An isoleucine on one strand of this betaproteobacterial glutathione peroxidase lay at the heart of the binding site, in a hydrophobic patch bordered by lysines and arginines. The binder was an antibody Fv. All structures and outcomes here were computed rather than measured, each effect coming from a comparison of predicted interfaces.

Target: MTDTPARPEMPDRLSTDPRSPHHVRAIFEHDIGIRFNGKDRGDVAEYCISEGWIRVPAGKTVDRKGQPLLIKLKGTVEAYYR

Starting design: VH: QVQLQESGPGLVKPSETLSLTCTVSGGSKSSDAYWWGWIRQPPGKGLEWIGSINEDGDTYYNPSLKSRVTISVDTSKNQFSLKMNSMTAADTAVYYCARMTFFFRPDGTPIDGPAVEYWGQGTLVTVSS VL: QSALTQPPSVSGAPGQRVAISCTGSSANNIGGYTVHWYQQLPRTAPKLLIYGNSNRPSGVPDRFSGSQSGTSASLVITGLQPEDEADYFCQSSGGSGAALVFGTGTKVTVL

Binder residues carry H: or L: for the heavy or light chain and are numbered sequentially along each. Residues without a prefix are the target's.

At the start, H:Ala33, H:Phe102 and H:Pro110 surrounded that isoleucine, Ile71, while H:Trp35 rested on Leu69 and H:Phe104 on Leu73. In CDR-H2, H:Glu55 formed a salt bridge with Lys74, and H:Asp56 formed others with Arg55 and Lys72.

## Variant 1

With isoleucine in place of H:Asp112 and glutamate in place of L:Gly95, predicted binding deteriorated sharply. The CDR-H3 aspartate had lain against Gly59 and hydrogen-bonded to the Lys60 backbone, while the CDR-L3 glycine grazed Val62. An isoleucine side chain cannot make that bond, and glutamate may have crowded the target loop, but no reliable pose emerged to implicate either. The starting design was kept.

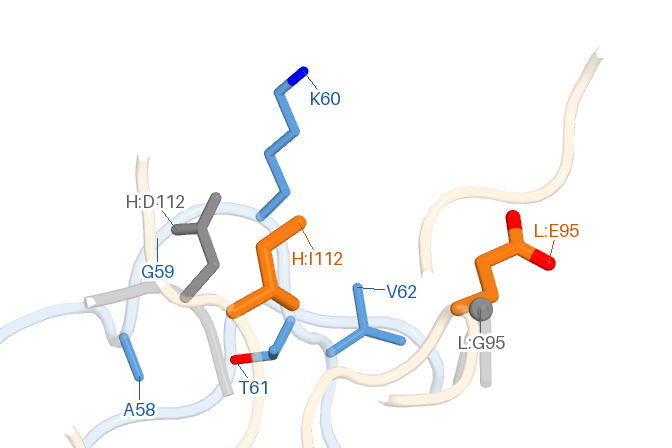
H:Ile112 and L:Glu95 are laid onto the earlier pose beside Ala58 to Val62, with old side chains gray, new ones orange and target residues blue. Here and below, any dashes link polar atoms that lie close in one sampled model; the discussion ignores those that don't recur across predictions.

## Variant 2

Asparagine in place of H:Tyr60, with threonine in place of L:Gly97, was computed to be unfavorable for binding. The CDR-H2 tyrosine had leaned on Asp63, Arg64 and Leu69, and the glycine had brushed Thr61 and Val62. Losing the broad ring or adding bulk at the glycine could have been responsible, though the variant could not be placed with confidence. Both swaps were dropped.

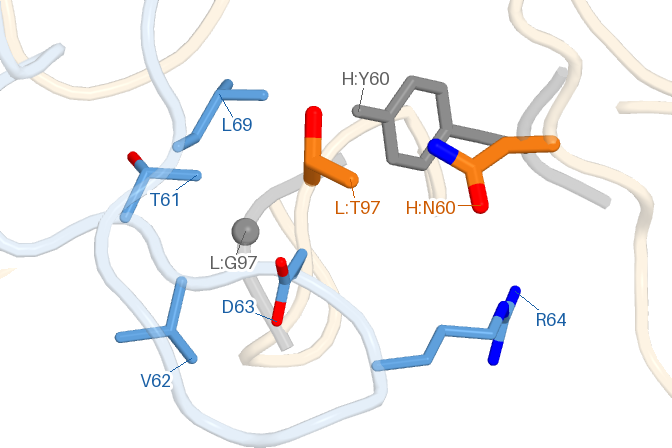
The swaps to H:Asn60 and L:Thr97 appear with Thr61 to Arg64 and Leu69.

## Variant 3

The variant with leucine in place of both H:Ile111 and L:Ile30 had stronger predicted binding than the best design so far. Neither isoleucine had made steady contact with the target. H:Leu111 just reached Ala58 and Gly59, while L:Leu30, in CDR-L1, still made no lasting contact. Moving the side-chain branch outward may have let a loop settle better, but such faint contacts explained little. Both swaps were carried forward.

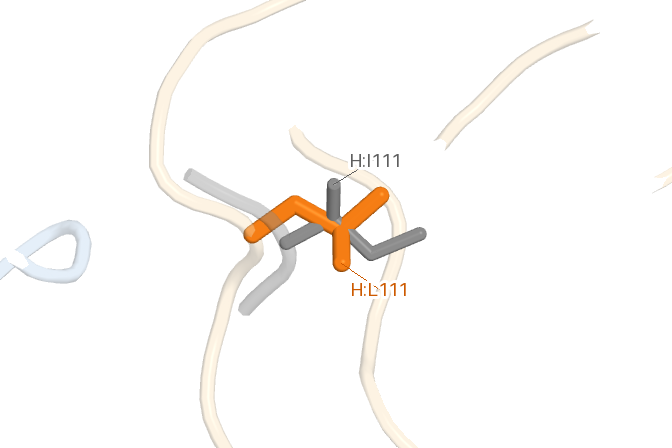
Leucine in place of H:Ile111 is shown with no target residue near enough to draw.

## Variant 4

Carrying tyrosine in place of H:Asp56, the binder was expected to attach less firmly. Salt bridges to Arg55 and Lys72 gave way to a hydrogen bond with Arg55. The pose shifted, parting H:Glu55 from Lys74 and L:Tyr33 from Thr61. A bulky neutral ring apparently suited this basic spot less well than a compact carboxylate, and the aspartate stayed.

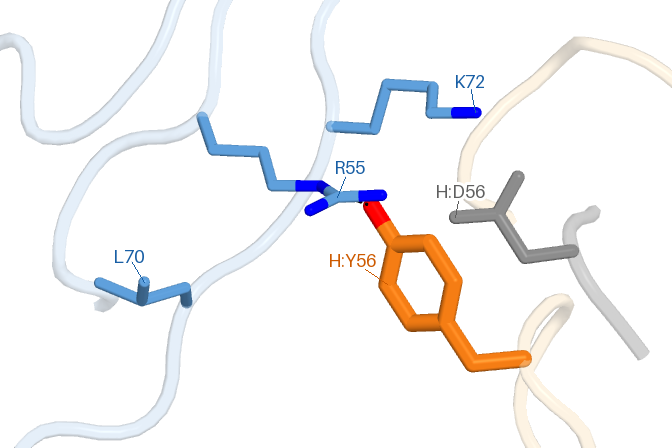
Tyrosine in place of H:Asp56 appears with Arg55, Leu70 and Lys72.

## Variant 5

Lysine in place of H:Ser30 and arginine in place of H:Ser31 were predicted to leave the binder about as able to bind. Both CDR-H1 serines had skimmed Lys74, and H:Ser31 also Leu73. Neither longer side chain engaged the target steadily, although H:Asp32 gained a hydrogen bond to the Lys74 backbone. The added charges probably faced solvent, and they were not kept.

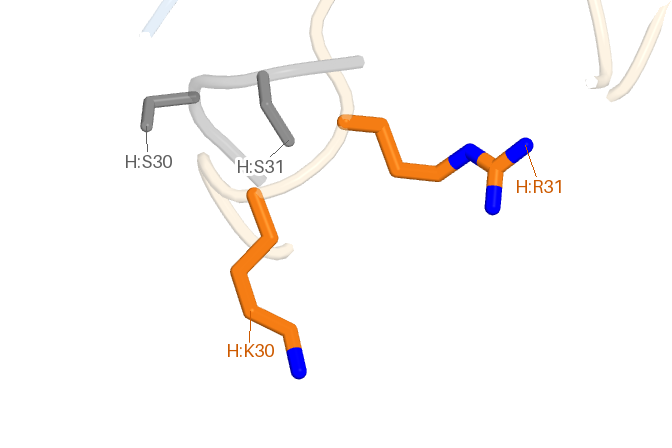
The swaps to H:Lys30 and H:Arg31 are shown with the old binder laid onto the new pose and no target residue close enough to draw.

## Variant 6

Methionine in place of H:Ser30 and glycine in place of H:Ser31 left modelled affinity much as it was. The methionine found no steady partner, and the glycine still grazed Lys74. H:Glu55 traded its Lys74 salt bridge for contact with Lys72, while Lys60 lost its hydrogen bond to H:Asp112 but gained one to the L:Gly31 backbone and met L:Tyr33. These exchanges may have cancelled out. The serines remained.

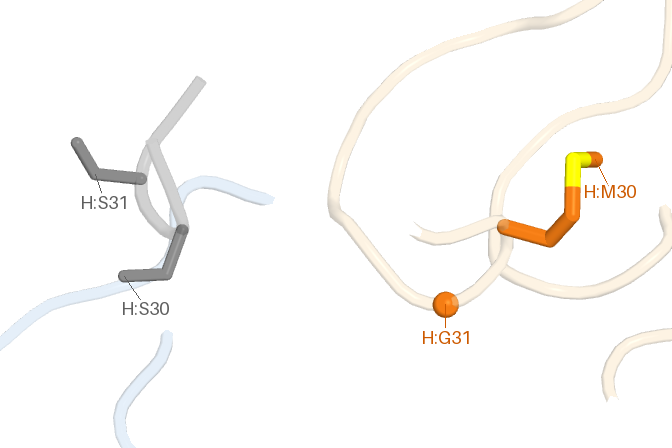
The swaps to H:Met30 and H:Gly31 appear without target residues, the old binder laid onto the new pose.

## Variant 7

After isoleucine was put in place of H:Asp56 and glycine in place of H:Asp112, computed binding deteriorated greatly. The first aspartate had paired with Arg55 and Lys72, and the second had bonded to the Lys60 backbone. No dependable pose was found, perhaps because two separate polar anchors went at once. The variant was discarded.

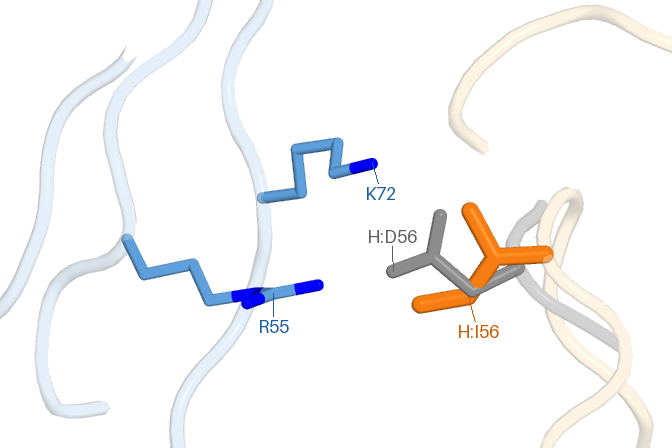
Isoleucine in place of H:Asp56 is laid onto the earlier pose beside Arg55 and Lys72.

## Variant 8

Asparagine in place of H:Asp112 had an unfavorable effect on predicted binding. The amide preserved the hydrogen bond to the Lys60 backbone and added contact with Gly59, so the contacts did not explain the decline. The swap did remove a negative charge near a lysine, but its part in the result was uncertain. The aspartate was retained.

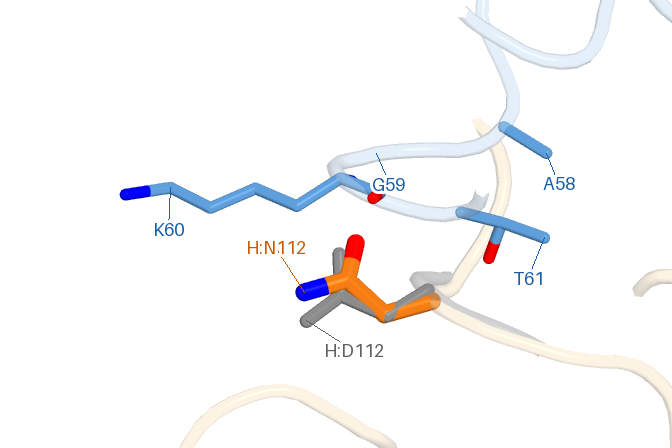
Asparagine in place of H:Asp112 appears with Ala58, Gly59, Lys60 and Thr61.

## Variant 9

For the variant with threonine in place of H:Ser30 and methionine in place of L:Ala98, modelled binding was on par with the best design so far. The threonine lost the serine's faint touch on Lys74. Where the alanine had only brushed Val62 and Leu69, methionine settled against Thr61 and Leu69, and other binder residues closed in on Lys60 and Thr61. However, H:Glu55 and H:Asp56 lost their salt bridges, so packing gained on one side may have offset pairing lost on the other. Neither swap was adopted.

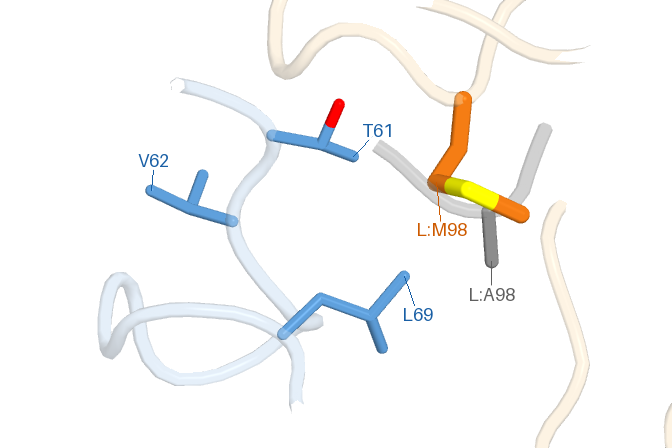
Methionine in place of L:Ala98 appears with Thr61, Val62 and Leu69.

## Variant 10

Carrying threonine in place of H:Ser31 and alanine in place of H:Gly108, the binder was predicted to attach far less firmly. The serine had only skimmed Leu73 and Lys74, whereas the CDR-H3 glycine had hydrogen-bonded through its backbone to Arg41. The new pose was uncertain, but the earlier tolerance at H:Ser31 made the alanine the likelier cause. Both swaps were set aside.

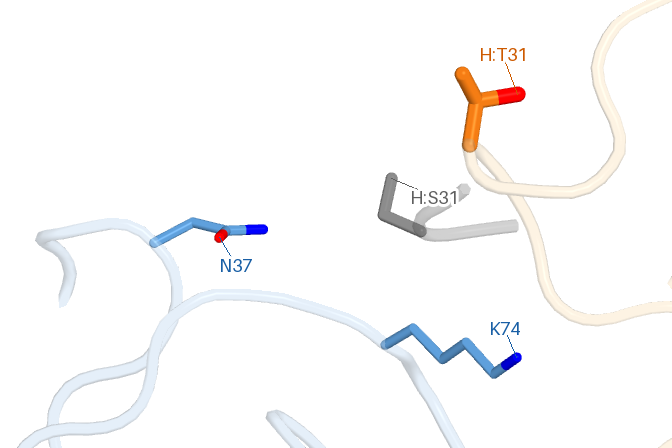
Threonine in place of H:Ser31 is laid onto the earlier pose near Asn37 and Lys74.

## Variant 11

Serine in place of H:Asp112 and isoleucine in place of L:Ser96 were expected to leave the binder roughly as able to bind. H:Ser112 kept the bond to the Lys60 backbone and lay against Gly59. The isoleucine rested on Arg64, where its predecessor had grazed Val62 and Asp63. L:Gly95 gained a backbone-to-backbone hydrogen bond with Val62, and L:Tyr33 moved from Thr61 to Lys60. The swaps could have been individually neutral or mutually offsetting, and the best design so far stood.

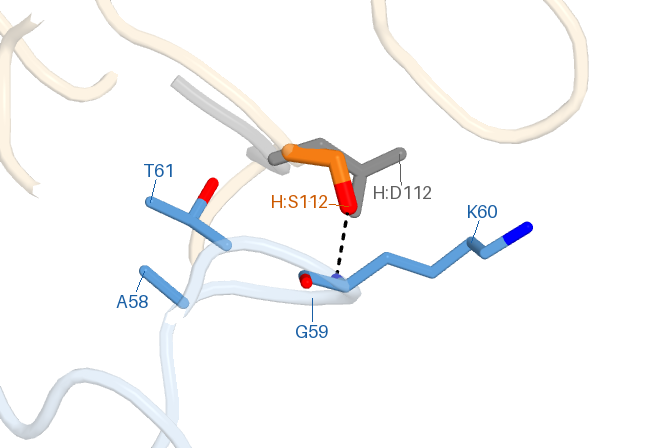
Serine in place of H:Asp112 appears with Ala58 to Thr61.

## Variant 12

Threonine in place of L:Ser96 improved predicted affinity. Its contacts stayed light but spread beyond Val62 and Asp63 to Thr61 and Arg64. The L:Gly95 backbone again bonded to that of Val62 and L:Tyr33 moved from Thr61 to Lys60, while H:Asp56 lost its bridge to Arg55. The small branched side chain may have steadied CDR-L3, although similar new contacts had brought no net gain in the previous variant. The threonine was carried forward.

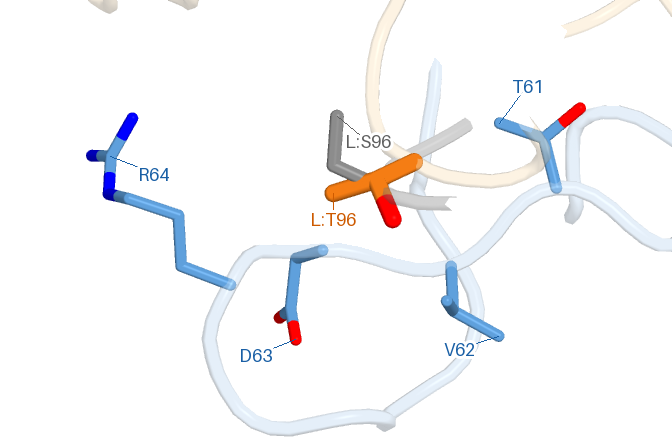
Threonine in place of L:Ser96 appears with Thr61, Val62, Asp63 and Arg64.

## Variant 13

Alanine in place of H:Gly108, on its own, was computed to be highly unfavorable for binding. The glycine backbone had bonded to Arg41, and the variant yielded no trustworthy pose. One methyl group thus sufficed for a large loss, plausibly because the loop needed a backbone conformation or a close approach that glycine allows. The glycine stayed.

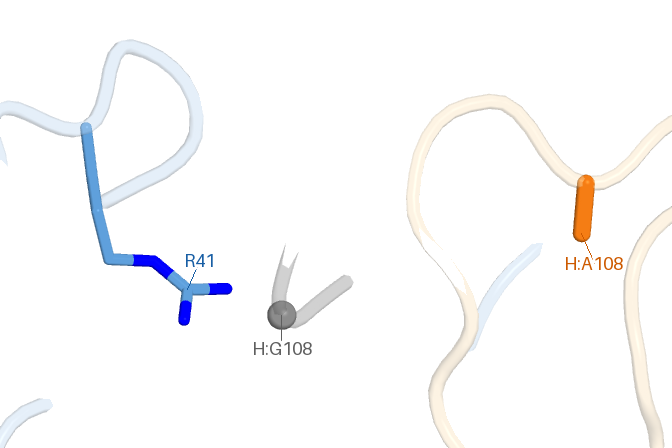
Alanine in place of H:Gly108 is laid onto the earlier pose beside Arg41.

## Variant 14

The variant with isoleucine in place of H:Lys29 and serine in place of H:Asp112 showed much weaker predicted binding than the best design so far. Neither H:Lys29 nor its replacement touched the target steadily. The serine held the Lys60 backbone bond but gave up packing against Gly59 and Lys60, while H:Asp56 regained Arg55 and H:Phe104 reached Ile71. These changes hardly explained so large a fall. Since the serine had been tolerated before, the isoleucine may have disturbed CDR-H1. The pair was dropped.

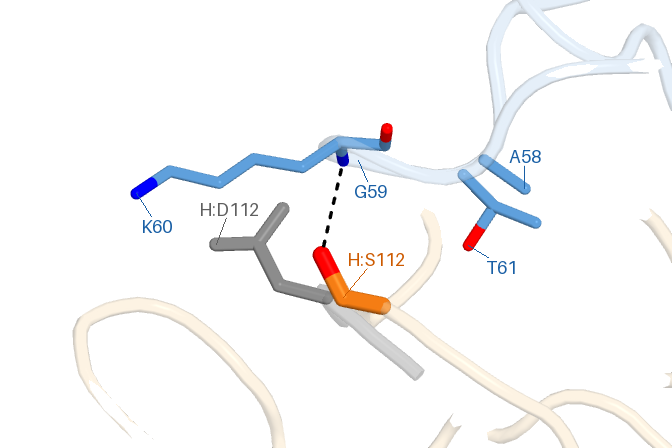
The swap from H:Asp112 to serine is shown beside Ala58 to Thr61.

## Variant 15

With leucine in place of H:Phe104 and serine in place of H:Asp112, modelled binding improved. The leucine sat against Leu73 as the ring had, while the serine merely brushed Ala58 to Thr61, without the Lys60 hydrogen bond. H:Asp56 recovered its bridge to Arg55, L:Tyr33 met Thr61 and L:Thr96 pressed against Arg64, though L:Gly95 lost its bond to Val62. Two smaller side chains may have let the Fv seat better, but neither could be credited alone. Both were kept.

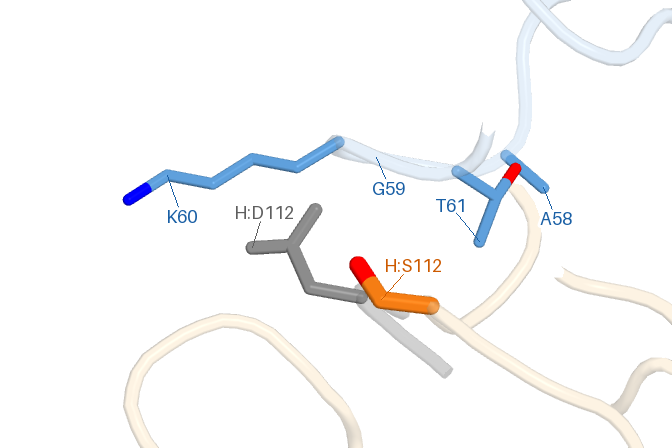
Serine in place of H:Asp112 is drawn with Ala58, Gly59, Lys60 and Thr61.

## The resulting design

Variant 15 was the best overall, with a confidently modelled interface and far better predicted binding than the start. It carried H:Leu104, H:Leu111, H:Ser112, L:Leu30 and L:Thr96.

Final design: VH: QVQLQESGPGLVKPSETLSLTCTVSGGSKSSDAYWWGWIRQPPGKGLEWIGSINEDGDTYYNPSLKSRVTISVDTSKNQFSLKMNSMTAADTAVYYCARMTFFLRPDGTPLSGPAVEYWGQGTLVTVSS VL: QSALTQPPSVSGAPGQRVAISCTGSSANNLGGYTVHWYQQLPRTAPKLLIYGNSNRPSGVPDRFSGSQSGTSASLVITGLQPEDEADYFCQSSGGTGAALVFGTGTKVTVL

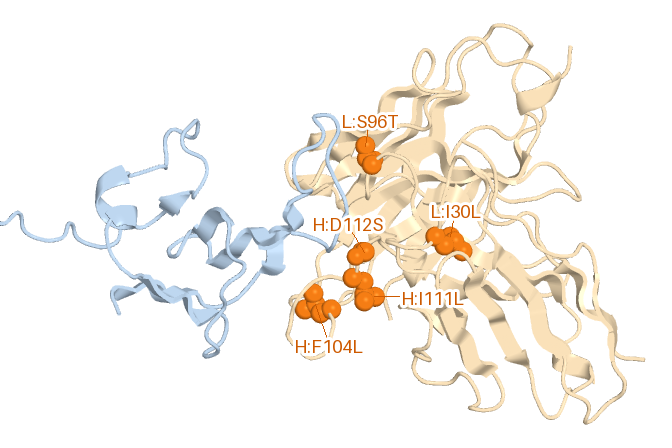
The whole final complex shows the target in pale blue, the binder in pale orange and the side chains that differ from the start as orange spheres.

The predictions favored hydrophobic cover for Leu69, Ile71 and Leu73, supplied by H:Ala33, H:Trp35, H:Phe102, H:Pro110 and H:Leu104, the last needing no ring. At the basic rim they favored acidic side chains, with H:Glu55 facing Lys74 and H:Asp56 facing Arg55 and Lys72. The loop from Thr61 to Arg64 was held by H:Tyr60, L:Tyr33, a small branched side chain at L:Thr96, and backbone hydrogen bonds from H:Thr59 and L:Gly97. Opposite Lys60, aspartate or serine could serve, depending on the accompanying swaps, whereas asparagine fared worse.

The clearest things to avoid were even a methyl group at H:Gly108 and a bulky neutral residue at H:Asp56. Replacing H:Tyr60, H:Lys29, L:Gly95 or L:Gly97, or putting isoleucine or glycine in place of H:Asp112, was disfavored too, though tested only in paired swaps. Changes at H:Ser30 and H:Ser31 offered no gain. The predicted improvements came from modest changes of shape around a preserved hydrophobic center.